Q: What surface of the target does this antibody cover?

A: The target is a phage protein, and the antibody Fv lies over a mostly helical patch where glutamates and lysines mix with isoleucines and phenylalanines. Every structure and outcome here is a computed prediction, with nothing measured in an experiment.

Q: The target sequence is: MISPIILSSINQNLKEIERNELLETNIESGDYGLALSESDVKDIINSRDNTLKGYGRIELDIKVTKQLIENIYTSQYTNVDNYLEAINDMQEIFYYLKNETDDKICDDEVIEILGEFYEKFSGNMDNVRGEADEFAKKFKFGEV

The starting antibody is: VH: QITLKESGPTLVKPTQTLTLTCTVSGFSLTTVGVHWIRQPPGKALEWLGVITMNDEKYYNAAFMSRLTITKDNSKNQVVLTMNNMDPVDTATYYCARTLYASDAFGYWGQGTLVTVSS VL: DIQMTQSPSSLSASVGDRVTITCKASQDISDNLAWYQQKPGKAPKLLIYDASFLQTGVPDRFSGSGYGTDFTFTISSLQPEDIATYFCQQDHSYPYTFGQGTKLEIK

How do they meet?

A: H: marks the antibody's heavy chain and L: its light chain, target residues have no prefix, and numbering is sequential along each chain. H:Ser28 and H:Thr31 hydrogen bond to Glu109, while H:Leu99, H:Tyr100 and H:Ala101 follow the helix from Glu109 to Lys120. H:Met53 rests on Lys138 and Phe139, and the light chain gathers around Lys120.

Q: What happens with H:leucine 99 to isoleucine, in CDR-H3?

A: It scores below the start. Leucine lies against Glu116, whereas isoleucine cannot be placed reliably. Branching next to the backbone may suit this loop poorly.

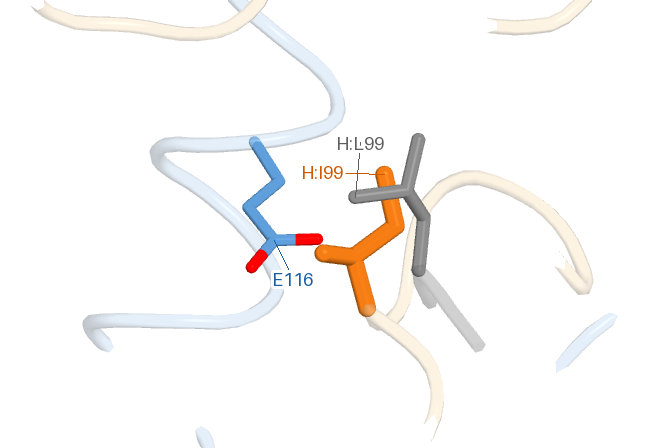
H:leucine 99 to isoleucine near Glu116, with the old side chain gray, the new one orange and target residues blue. Throughout, dashed lines are the polar contacts of just the one model drawn; the text goes by what most predictions agree on, which may be fewer bonds.

Q: And H:leucine 99 to proline?

A: This also scores below the start. Proline only grazes Glu116, probably because its ring shortens its reach and constrains the backbone.

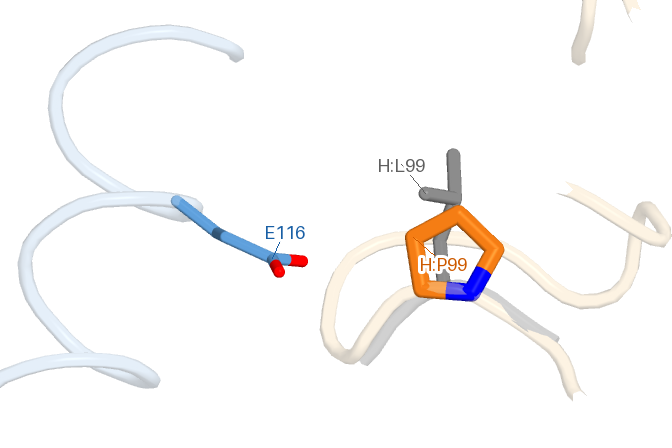
H:leucine 99 to proline, with Glu116.

Q: What about L:phenylalanine 53 to tyrosine, in CDR-L2?

A: It scores above the start and becomes the best design so far. Both rings lean on Lys120. The added hydroxyl may suit polar surroundings, but no new contact explains the gain.

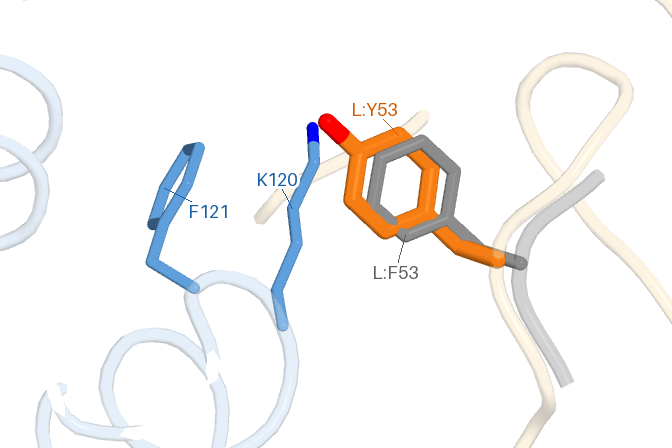
L:phenylalanine 53 to tyrosine, with Lys120 and Phe121.

Q: How does H:glycine 33 to aspartate fare, in CDR-H1?

A: It scores about level with the best design so far, so glycine stays. Neither residue keeps a steady contact with the target.

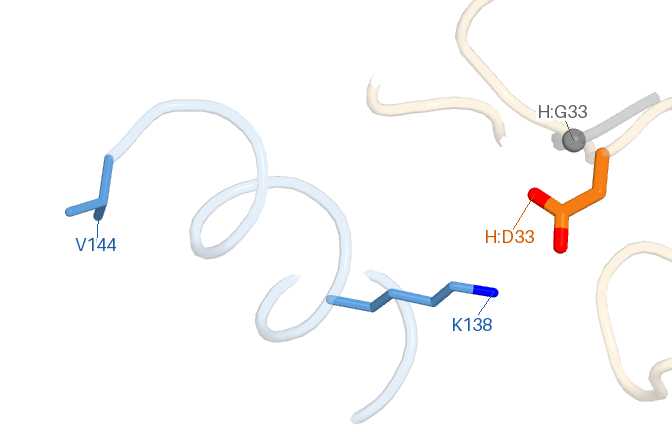
H:glycine 33 to aspartate, with Lys138 and Val144.

Q: What does H:leucine 99 to lysine do?

A: The variant scores about the same, and leucine stays. Lysine preserves the packing against Glu116 and adds a salt bridge to it. The cost of partly removing water from the charges may cancel their attraction.

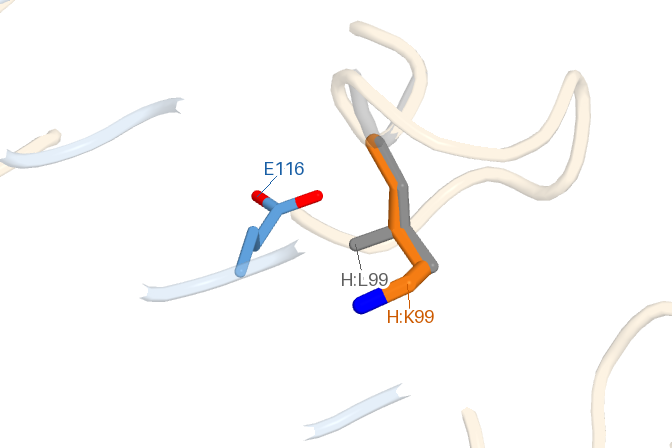
H:leucine 99 to lysine, with Glu116.

Q: And next door, H:tyrosine 100 to arginine?

A: That scores far below the best design so far. Tyrosine spreads across Glu109, Ile113 and Glu116 and hydrogen bonds to Glu109, while arginine has no dependable modelled position. A flexible positive side chain seems a poor substitute for the ring, even on this acidic helix.

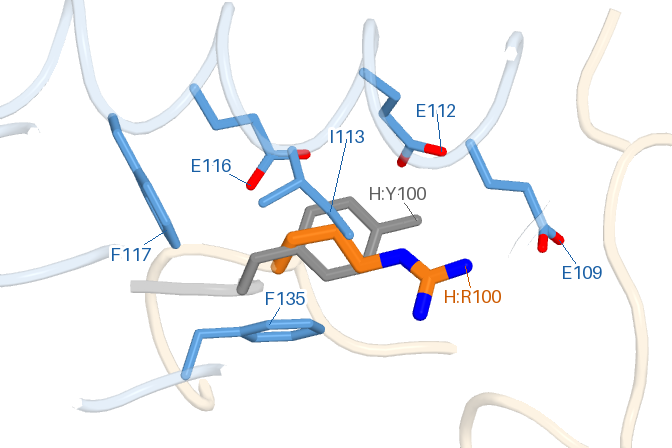
H:tyrosine 100 to arginine, with Glu109, Ile113 and Glu116.

Q: What comes of H:threonine 30 to isoleucine, in CDR-H1?

A: This variant scores above the best design so far and replaces it. Threonine only brushes Phe139, but isoleucine settles against both Phe139 and Lys104. Its larger nonpolar surface probably suits the aromatic ring and the lysine's hydrocarbon stem. H:Ser28 also gains a side-chain hydrogen bond to Glu109.

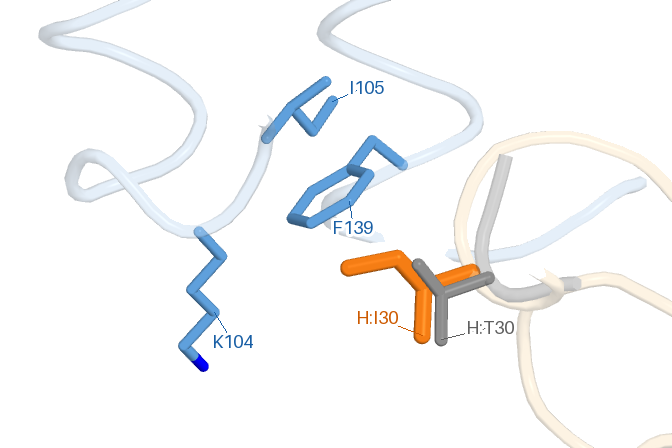
H:threonine 30 to isoleucine, with Lys104, Ile105 and Phe139.

Q: How about H:glycine 33 to asparagine?

A: It scores above the best design so far and is carried forward. Where glycine has no lasting contact, asparagine hydrogen bonds to Glu143 in a target loop. Its amide can donate a hydrogen to that carboxylate, which may be why it helps where the similarly sized aspartate does not.

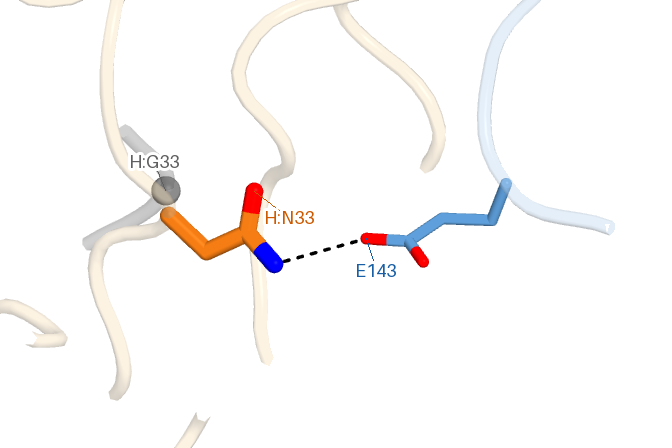
H:glycine 33 to asparagine, with Glu143.

Q: And L:aspartate 31 to asparagine, in CDR-L1?

A: The result is essentially unchanged, and aspartate stays. Neither side chain engages the target consistently, so the charge appears to matter little.

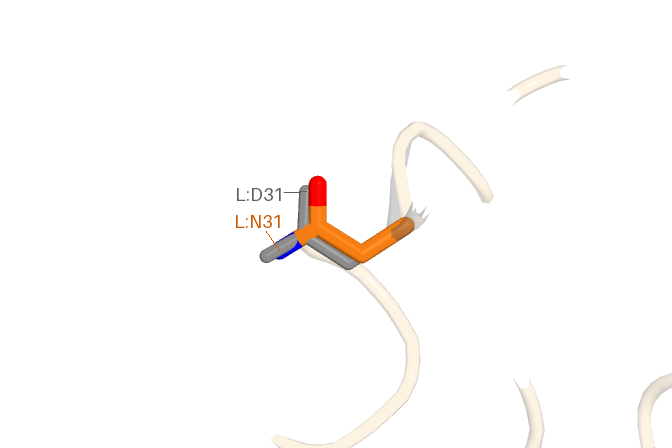
L:aspartate 31 to asparagine, with no target residue near enough to draw.

Q: What happens with H:asparagine 54 to phenylalanine, in CDR-H2?

A: It scores below the best design so far. Asparagine hydrogen bonds to the backbone of Phe139 and sits against Gly142. Phenylalanine touches Lys138 and Gly142 but cannot make that bond. H:Asn33 also loses its bond to Glu143, and H:Met53 its contact with Lys138. These losses seem to outweigh any relief as H:Asp103 ceases to crowd the like-charged Glu143.

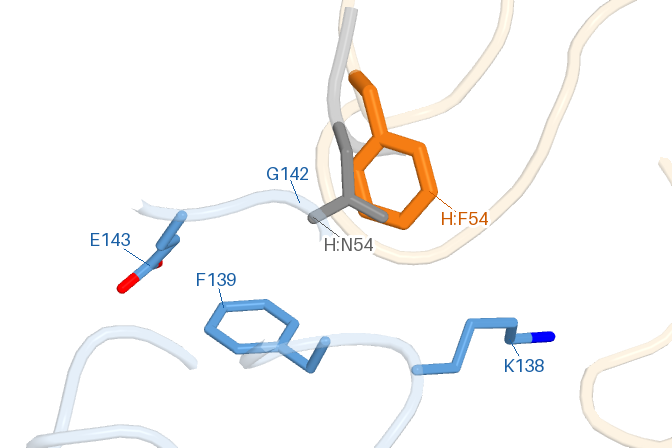
H:asparagine 54 to phenylalanine, with Lys138, Phe139, Gly142 and Glu143.

Q: In the same loop, what about H:glutamate 56 to aspartate?

A: The two score about alike, so glutamate remains. It only skims Gly142 and Glu143, and the shorter aspartate holds no contact. H:Asn54 loses its packing against Gly142, at no evident cost.

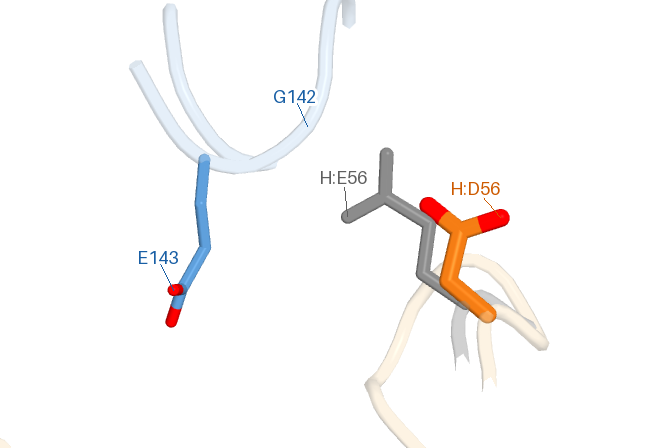
H:glutamate 56 to aspartate, with Gly142 and Glu143.

Q: How does H:serine 28 to lysine do, in CDR-H1?

A: Lysine scores below serine and is dropped. The backbone hydrogen bond to Glu109 survives, but the side-chain bond gives way to simple packing, with no salt bridge. A small, well-placed hydroxyl apparently serves better than a long positive side chain.

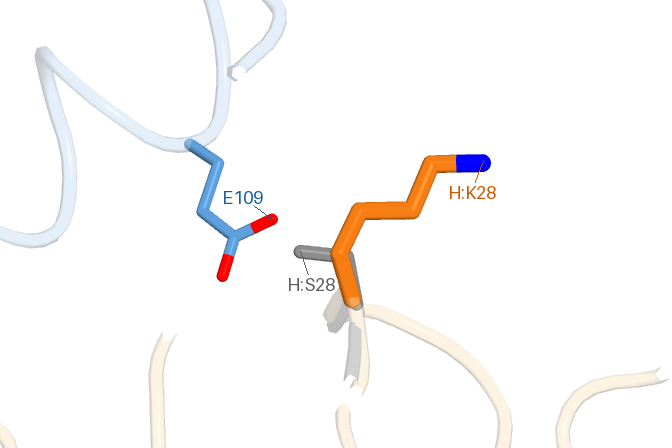
H:serine 28 to lysine, with Glu109.

Q: And H:asparagine 54 to histidine?

A: It roughly ties with the best design so far, which keeps asparagine. Histidine retains the bond to the Phe139 backbone and the Gly142 contact, and it presses on Phe139 as H:Met53 lets go of that residue. Set beside phenylalanine, this suggests that a ring is tolerated if it can donate the hydrogen bond.

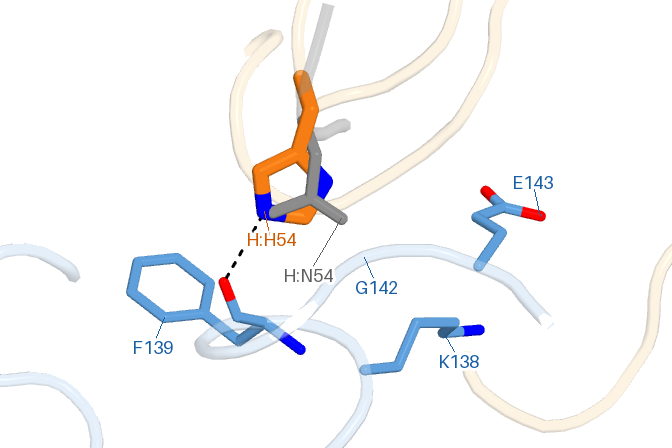
H:asparagine 54 to histidine, with Lys138, Phe139, Gly142 and Glu143.

Q: What does H:tyrosine 100 to histidine give?

A: A variant that scores below the best design so far. Tyrosine here covers Glu109, Glu112, Ile113, Glu116 and Phe117. The smaller ring gives up Glu109 and Glu112, and H:Leu99 comes off Glu116. New hydrogen bonds, from histidine to Glu116 and from H:Glu56 to the Glu143 backbone, apparently fail to compensate.

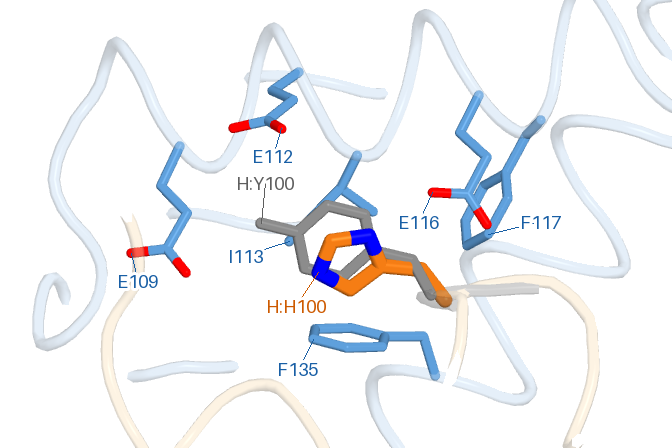
H:tyrosine 100 to histidine, with Glu109, Glu112, Ile113, Glu116 and Phe117.

Q: And H:tyrosine 100 to tryptophan?

A: It scores on a par with tyrosine, which stays. Tryptophan loses the hydrogen bond to Glu109 and the Phe117 contact but still spans Glu109, Glu112, Ile113 and Glu116. H:Thr31 gains contact with Ile113, and H:Ala101 gains packing against Glu116. Broad aromatic coverage may matter more than the hydroxyl.

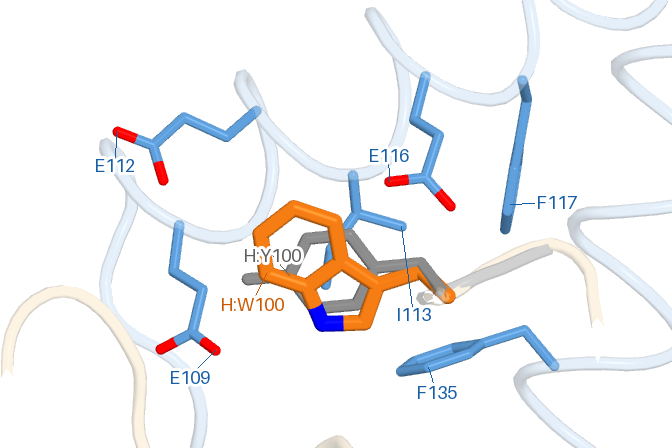
H:tyrosine 100 to tryptophan, with Glu109, Glu112, Ile113 and Glu116.

Q: What about L:tyrosine 53 to phenylalanine, reversing the earlier mutation?

A: It scores about the same, and tyrosine is retained. Either ring rests on Lys120. Tyrosine's earlier advantage does not show in this background, and the contacts do not say why.

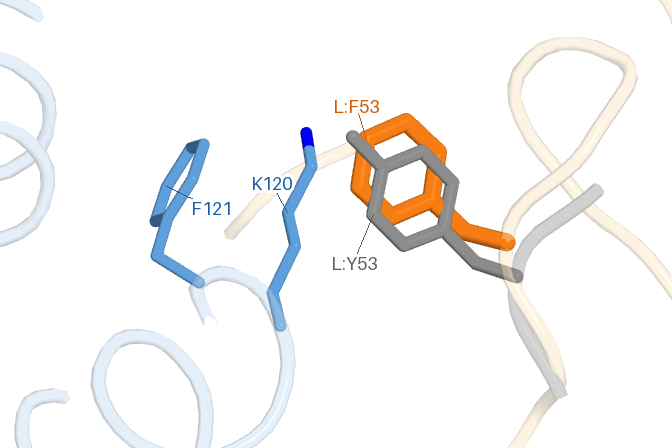
L:tyrosine 53 to phenylalanine, with Lys120 and Phe121.

Q: Which design is best overall?

A: The one combining L:phenylalanine 53 to tyrosine, H:threonine 30 to isoleucine and H:glycine 33 to asparagine. It scores far above the start, and its interface is predicted with confidence.

Its sequence is: VH: QITLKESGPTLVKPTQTLTLTCTVSGFSLITVNVHWIRQPPGKALEWLGVITMNDEKYYNAAFMSRLTITKDNSKNQVVLTMNNMDPVDTATYYCARTLYASDAFGYWGQGTLVTVSS VL: DIQMTQSPSSLSASVGDRVTITCKASQDISDNLAWYQQKPGKAPKLLIYDASYLQTGVPDRFSGSGYGTDFTFTISSLQPEDIATYFCQQDHSYPYTFGQGTKLEIK

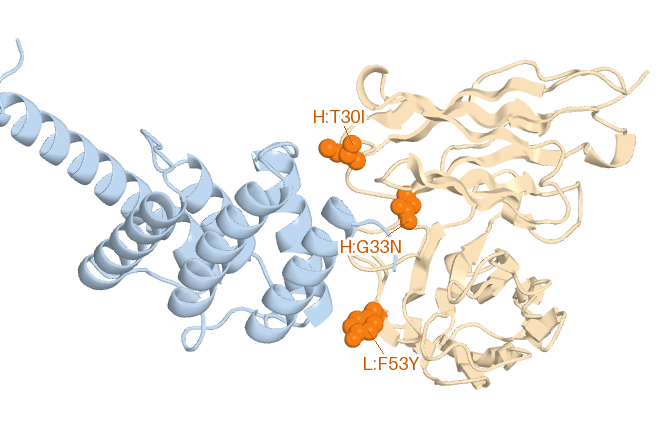
The whole final complex, with the target pale blue, the binder pale orange and side chains that differ from the start as orange spheres.

Q: So what does this target want from a binder?

A: Along the acidic helix, the predictions favor a large aromatic, tyrosine or tryptophan, at H:100, and leucine or lysine reaching Glu116 from H:99. The small hydroxyl side chains of H:Ser28 and H:Thr31 hold Glu109. Lys120 meets the H:Ala101 backbone, a salt bridge from L:Asp50, and rings at L:49 and L:53, though among these only L:53 is varied.

Around Phe139 and the loop beyond it, they favor nonpolar isoleucine at H:30 and hydrogen bond donors nearby: asparagine at H:33, and asparagine or histidine at H:54.

They disfavor histidine and especially arginine at H:100, isoleucine or proline at H:99, phenylalanine at H:54 and lysine at H:28. Placing a positive charge beside the target's glutamates brings no predicted gain in binding in these variants, so close fit and well-placed hydrogen bonds appear to be better guides.